Substitutions in a minibinder against a peptidyl-prolyl isomerase

The target was a bacterial peptidyl-prolyl cis-trans isomerase: MRLLTAVVVLLGAYTSNVGAGFLEIEDLQVGEGIEVANGDQVTVHYTGWLIDGTKFDSSLDRGKPFTFELGARQVIQGWDRGVRGMQVGGIRKLTIPPELAYGDRAVGGGLIPANSTLVFEVKLLEITR

The binder started from this sequence: ESEEEEEENRRQHKKHAEYTREKILEAVRRGETFEEIFDQFFPLARDPDIAREVFEEVFEELKRE

Here is the predicted structure of the unmutated complex.
């Protein structure tokens, strides 16, 4: 598992993909304070939709914020890239192509179809270092 | 990059992992279901099927503690 992961990552890093799998980031609200960096534990509220507006997930519906380690591959790549640099109180809209999400796989029992572009609104609540 | 920065990153990662384990254990002890805990702690996992398989084993171990 670990060896295969390292080889796949290296090969992927050397492919030229300018314009392919482009992550769109829009700051709906800019926060304050330090900027979140790789290695930080971050706590967010988020909602995710398909591009047709179908909601597939929300931490608000669970009533509990979501905490993860940024840059640790605990979330899809579009999140590891798109949340970096946020400040507490900030809200970002992320439009994530399938290459930075789930690719050609359907997930969530088909709730997210294969080759889906995903849209998220992410509010950064806390940075823990 | 310096050795000091790399050591700080390892320390932060270990701290975050310990925090996460404690919160999952608290949720197990409260009697939360596998699905409730999985959805709270591992949403947006890069490979949800693998993440579910791994956590299924961890969850059963934590219930025995």
């Amino acid at each position: 598992m670990r060896l295969l992961t390292a080889v796949v990552v290296l090969l992927g890093a050397y492919t030229s993909n300018v314009g392919a799998g482009f992550l769109e980031i829009e700051d709906l609200q800019v926060g304050e304070g330090i900027e979140v960096a790789n290695g930080d534990q971050v706590t967010v509220h988020y909602t995710g939709w398909l591009i047709d507006g179908t909601k597939f997930d929300s931490s608000l519906d669970r009533g509990k914020p979501f905490t993860f380690e940024l840059g640790a591959r605990q979330v899809i790549q579009g999140w590891d890239r798109g949340v970096r640099g946020m400040q507490v109180g900030g809200i970002r809209k992320l439009t994530i192509p399938p290459e930075l999400a789930y690719g050609d796989r359907a997930v969530g029992g088909g709730l997210i179809p294969a080759n889906s572009t995903l849209v998220f609104e992410v509010k950064l609540l806390e940075i823990t270092r | 990059e310096s050795e000091e920065e790399e050591e700080e990153n390892r320390r932060q990662h270990k701290k975050h992992a310990e925090y996460t384990r404690e919160k999952i254990l608290e949720a197990v002890r409260r009697g939360e279901t596998f699905e409730e805990i999985f959805d709270q702690f591992f949403p947006l996992a890069r490979d949800p099927d693998i993440a579910r398989e791994v956590f299924e084993e961890v969850f059963e171990e934590l219930k025995r503690e």

Every structure here was predicted, and the effect of each substitution was inferred from those predictions, with nothing measured.

Step 1. We began with P48M, at a binder proline in helix 3 that rested against the target's Tyr102 and Val107. Computed binding went far down from the baseline, our starting design. No reliable pose emerged, perhaps because proline's rigidity had helped shape the neighbouring binder loop.

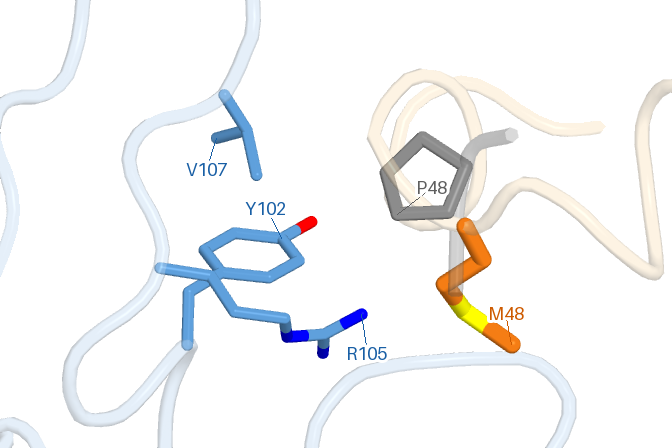
P48M overlaid on the earlier pose, with the old side chain gray, the new one orange, and target Tyr102, Arg105 and Val107 blue. Each close-up shows one of several predicted models, with close polar atoms joined by dashes; the text goes by what most predictions agree on, which may be fewer bonds.

Step 2. P43M replaced a proline within that loop, which lay against the target's Phe66. Predicted affinity decreased sharply, and the binder could not be placed with confidence. A hydrophobic side chain alone was apparently not enough.

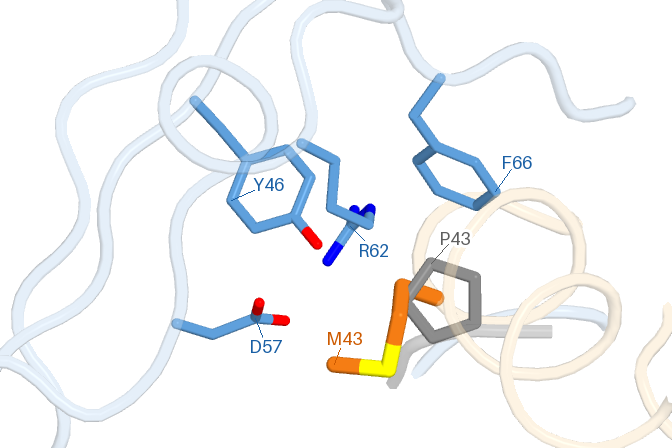
P43M overlaid on the earlier pose, near target Tyr46 and Phe66.

Step 3. P43Q exchanged the same proline, on target Phe66, for polar glutamine. Computed binding fell steeply, again leaving the pose uncertain. Like methionine, glutamine lacks the ring that restrains the backbone, which may explain both results.

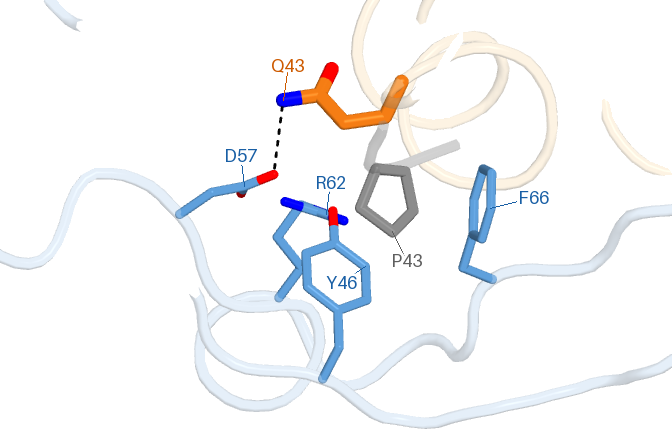
P43Q beside target Tyr46, Asp57, Arg62 and Phe66.

Step 4. Q40L and P43D changed both the binder's hydrogen-bonding partner for target Lys64 and the proline on target Phe66. There was a large decrease in predicted affinity, with no dependable pose. Losing proline could have sufficed, though the two effects were not separated.

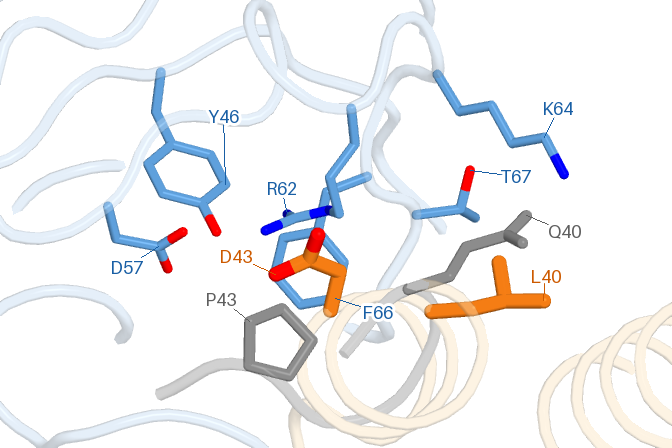
Q40L and P43D overlaid on the earlier pose, near target Lys64 and Phe66.

Step 5. P48E put a negative charge where proline had met the target's Tyr102 and Val107. Computed binding went down heavily, and no convincing complex appeared. With methionine faring similarly, the missing ring seemed a likelier cause than the charge.

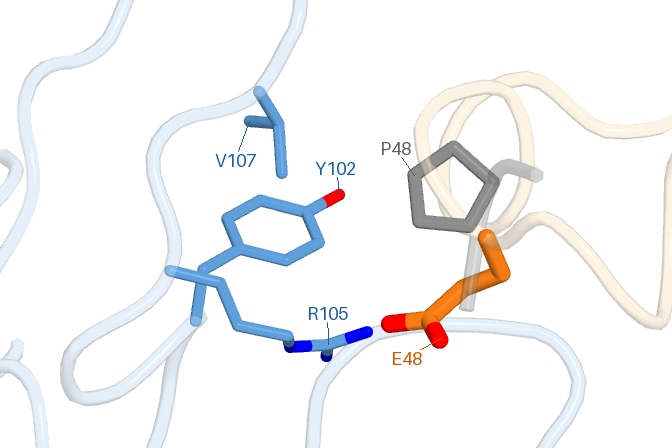
P48E overlaid on the earlier pose, near target Tyr102 and Val107.

Step 6. H16N took us to helix 1, where histidine touched the target's Gln41 and Glu69 and hydrogen-bonded to its Gly39 backbone. Predicted affinity was about unchanged, so the baseline stayed. Asparagine kept those contacts and added a hydrogen bond to Glu69, suggesting that an amide could fill the same polar role.

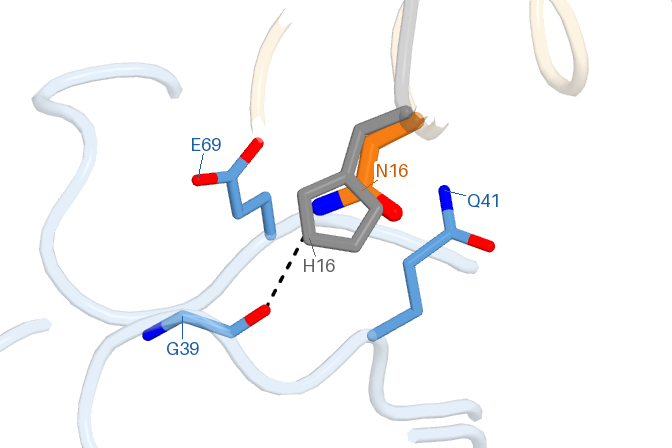
H16N with the old binder overlaid on the new pose, near target Gly39, Gln41 and Glu69.

Step 7. R46L replaced a loop arginine that lay along the target's Arg73, Val75, Ile76 and Gln77, hydrogen-bonded to the Val75 backbone and formed a salt bridge with Asp80. Computed binding went down. In a shifted pose, leucine kept much of the packing but lost Gln77 and both polar links, which probably outweighed any relief of repulsion from Arg73.

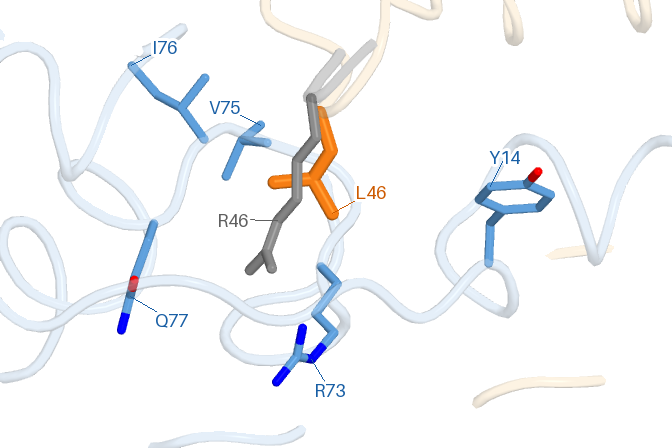
R46L with the old binder overlaid on the new pose, near target Arg73 and Gln77.

Step 8. H16A trimmed away the histidine ring that reached target Gly39, Gln41 and Glu69. Predicted affinity decreased greatly. Alanine only grazed the target, the pose moved, and binder His13 also let go of Glu69. Unlike asparagine, alanine presumably lacked the reach and polarity to hold this patch.

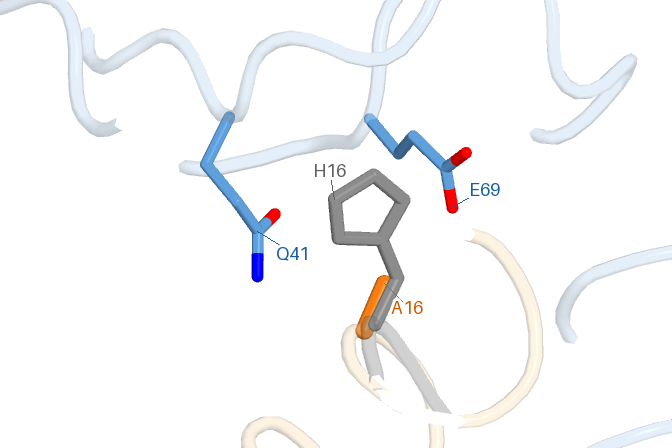
H16A with the old binder overlaid on the new pose, near target Gln41 and Glu69.

Step 9. Y19T and L44Y altered the tyrosine on target Gln41 and the loop leucine nestled among target Val75, Trp79 and Phe120. Computed binding dropped a long way, with no trustworthy pose. Tyrosine may have been too bulky for that hydrophobic pocket, but either substitution could have contributed.

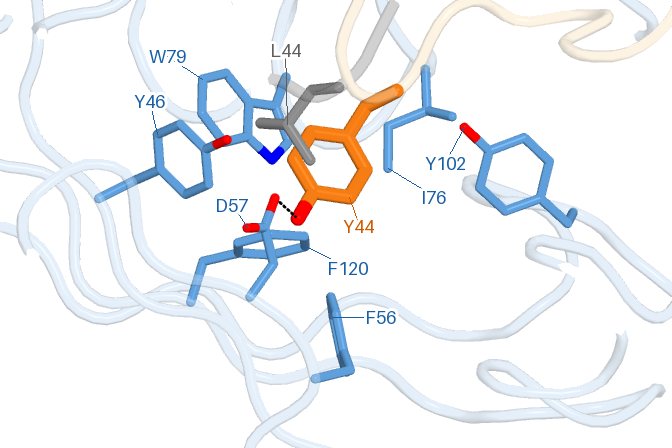
L44Y among target Tyr46, Trp79, Tyr102 and Phe120.

Step 10. D39R reversed the charge of a helix 2 aspartate that just brushed target Arg62. Predicted affinity increased, and this became the baseline. The new arginine formed a salt bridge with target Asp57, while binder Gln40 traded its hydrogen bond to target Lys64 for bonds to Arg62 and the Pro65 backbone. These gains plausibly outweighed having two arginines close together.

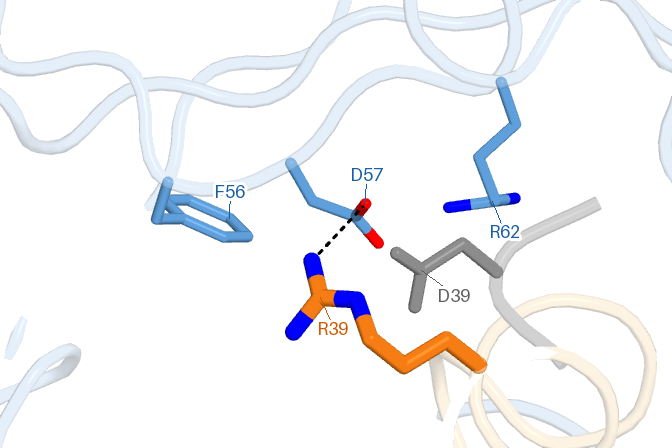
D39R beside target Phe56, Asp57 and Arg62.

Step 11. L44M and V58F changed the leucine on target Val75, Trp79 and Phe120, along with a helix 3 valine that had no lasting target contact. Computed binding went down. Methionine kept the pocket contacts and added target Tyr46, while phenylalanine found no steady partner, so the contacts offered little explanation.

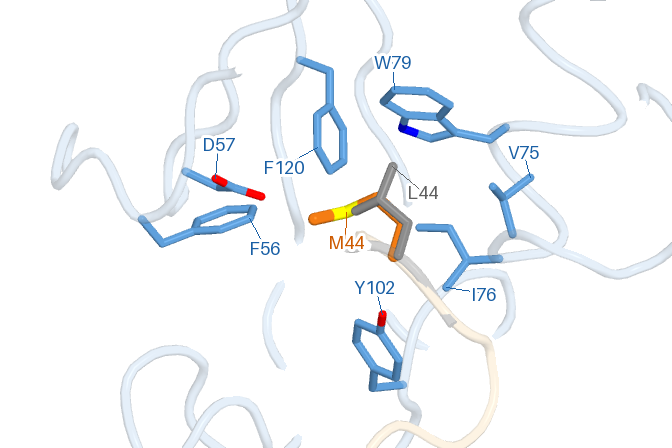
L44M among target Val75, Trp79 and Phe120.

Step 12. H13V removed a helix 1 histidine that leaned on target Glu69 and hydrogen-bonded to it. Computed binding went up, and the substitution joined D39R in the baseline. Valine made no persistent contact, but the binder repositioned: its Lys15 paired with Glu69, its Gln12 reached target Ala72 and Gln74, and its His16 left its former partners. The benefit probably came from this reseating of the helix.

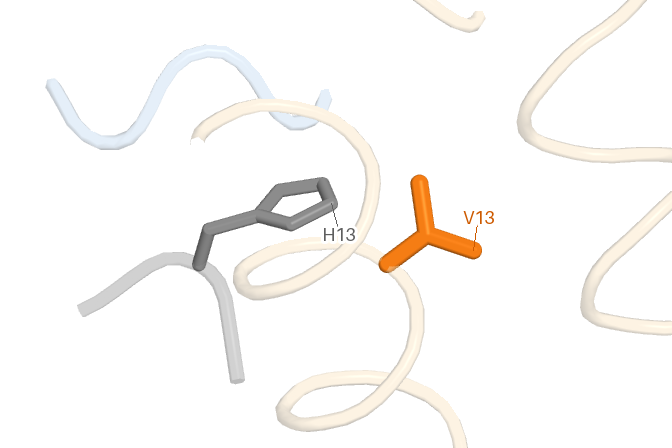
H13V with the old binder overlaid on the new pose and no target residue near enough to draw.

Step 13. R46L returned on this baseline, where the arginine rested against target Arg73, Ile76 and Gln77. The decrease in predicted affinity was large. Leucine made only a backbone hydrogen bond to target Arg105, and binder Gln12 lost its new contacts. In both poses, arginine's long polar side chain seemed to suit this surface better.

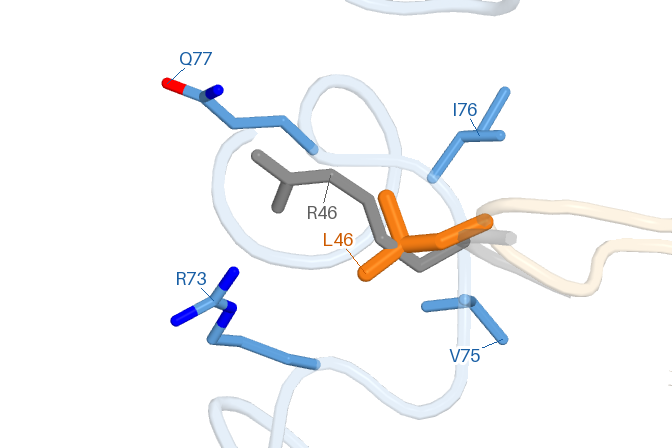
R46L beside target Arg73, Val75, Ile76 and Gln77.

Step 14. N9E and Y19T replaced an asparagine hydrogen-bonded to target Arg73 and the tyrosine on target Gln41. Predicted affinity decreased. Both new residues merely skimmed those partners, and binder Gln12 lost its contacts. Glutamate made no salt bridge despite the opposite charge nearby, though neither substitution could be blamed alone.

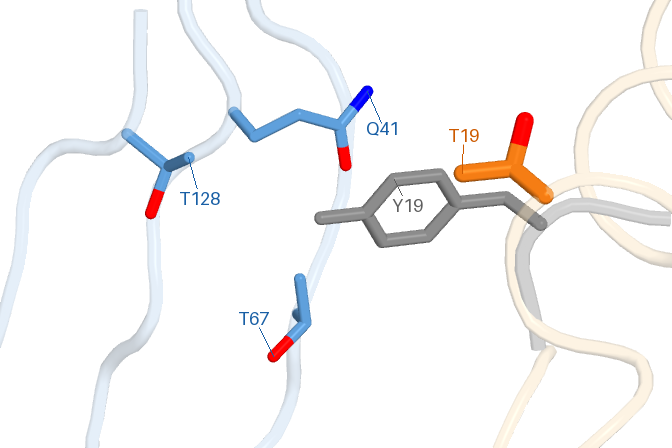
Y19T beside target Gln41, Thr67 and Thr128.

Step 15. H16K and R30K put lysines in place of the histidine now on target Gln74 and an arginine near the like-charged target Lys64. Computed binding declined. Binder Lys16 kept Gln74 and bonded to the target's Thr67 backbone, while binder Lys30 had no regular partner. One possible cost was a lost hydrogen bond from the binder's Gln12 backbone to Gln74.

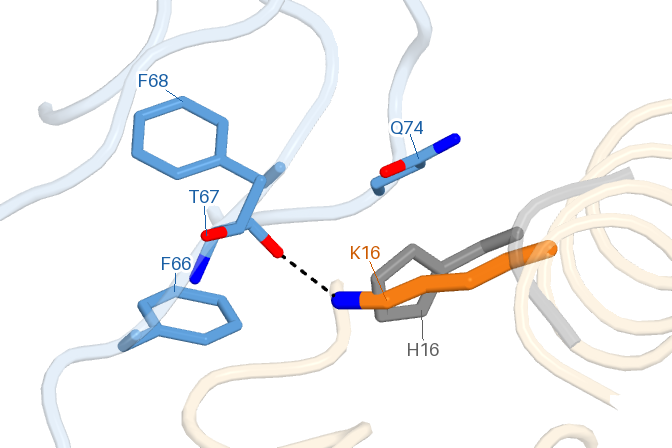
H16K beside target Phe66, Thr67, Phe68 and Gln74.

Step 16. H16K was then made alone, at the same histidine on target Gln74. Predicted affinity again decreased, so this substitution was enough to cause a loss. The bond to target Thr67 reappeared, but binder Gln12 lost its backbone bond and binder Pro43 left target Tyr46. Lysine's local gain seemed to come at the expense of contacts elsewhere.

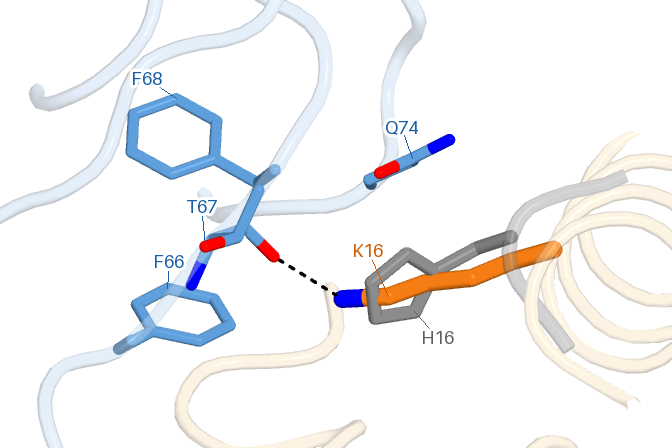
H16K near target Thr67 and Gln74.

Step 17. L44M, by itself, replaced the leucine against target Trp79 and Phe120. Computed binding held about level, and the baseline kept leucine. Methionine preserved the backbone hydrogen bonds to target Ile76 and Tyr102 and touched more of the pocket, including Phe56. That tolerance cast suspicion on V58F in step 11, although the baseline had since changed.

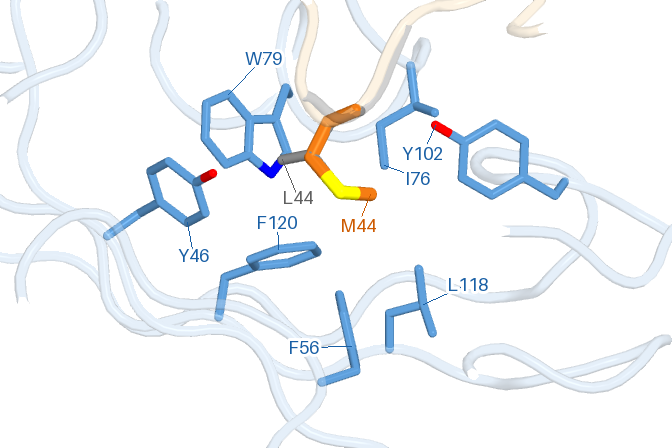
L44M among target Phe56, Ile76, Trp79, Tyr102 and Phe120.

Step 18. D47P exchanged the loop aspartate that formed a salt bridge with target Arg105. Predicted affinity fell sharply. Proline scarcely reached Arg105, and binder Arg46 lost its packing against target Arg73. The missing charge pair and a newly constrained backbone may both have mattered.

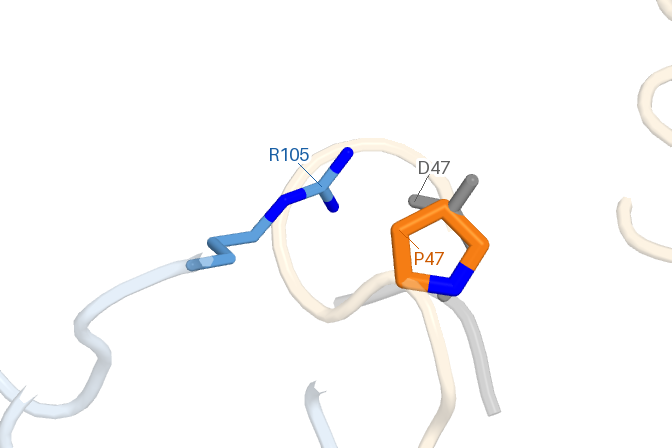
D47P beside target Arg105.

Step 19. T20H and E32Q changed a helix 1 threonine without a stable target contact and a loop glutamate paired with target Lys64. Computed binding went up, and both entered the baseline. Binder His20 lay against target Thr67 and bonded to its backbone, binder His16 gained target Phe68, and binder Gln32 gave up the salt bridge. The added helix contacts offered a plausible reason, but neither substitution was tried alone.

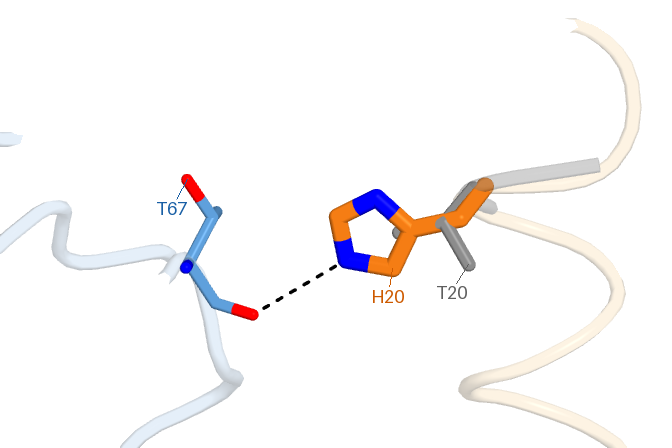
T20H beside target Thr67.

The best design carried H13V, T20H, E32Q and D39R, with a confidently modelled interface and predicted affinity far above the start: ESEEEEEENRRQVKKHAEYHREKILEAVRRGQTFEEIFRQFFPLARDPDIAREVFEEVFEELKRE

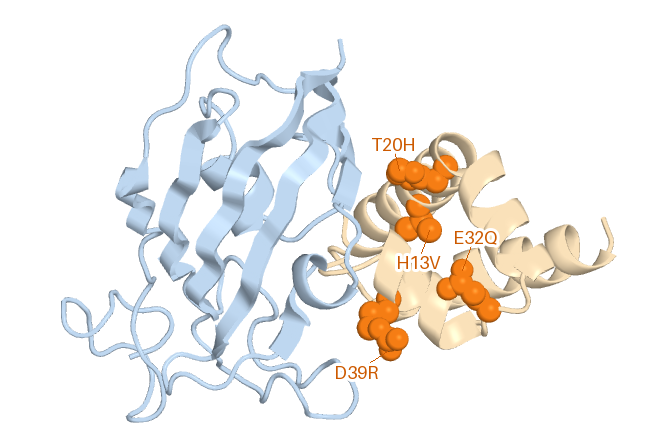
The final complex, with the target pale blue, the binder pale orange and the substituted side chains as orange spheres.

So what did this target want? Above all, the predictions favored preserving the binder's stretch from Pro43 to Pro48. That meant rigid prolines against target Phe66 and Tyr102, and leucine or methionine at binder position 44, in the pocket lined by target Trp79 and Phe120. It also meant arginine at binder position 46, reaching target Gln77 and Asp80, and aspartate at 47, facing target Arg105.

Around that core, they favored arginine at binder position 39, although its salt bridge to target Asp57 was absent from the final model. Helix 1 did best with valine at 13, Lys15 paired with target Glu69, and histidine at 16, where asparagine had also served in the earlier pose. Support for binder Asn9, Tyr19, His20 and Gln32 came only from paired substitutions.

The changes to avoid were replacing either proline, putting leucine at 46 or proline at 47, and placing alanine or lysine at 16, with tyrosine at 44 also suspect. Extra contacts at one residue did not guarantee higher predicted affinity, which seemed to depend on how the whole binder sat.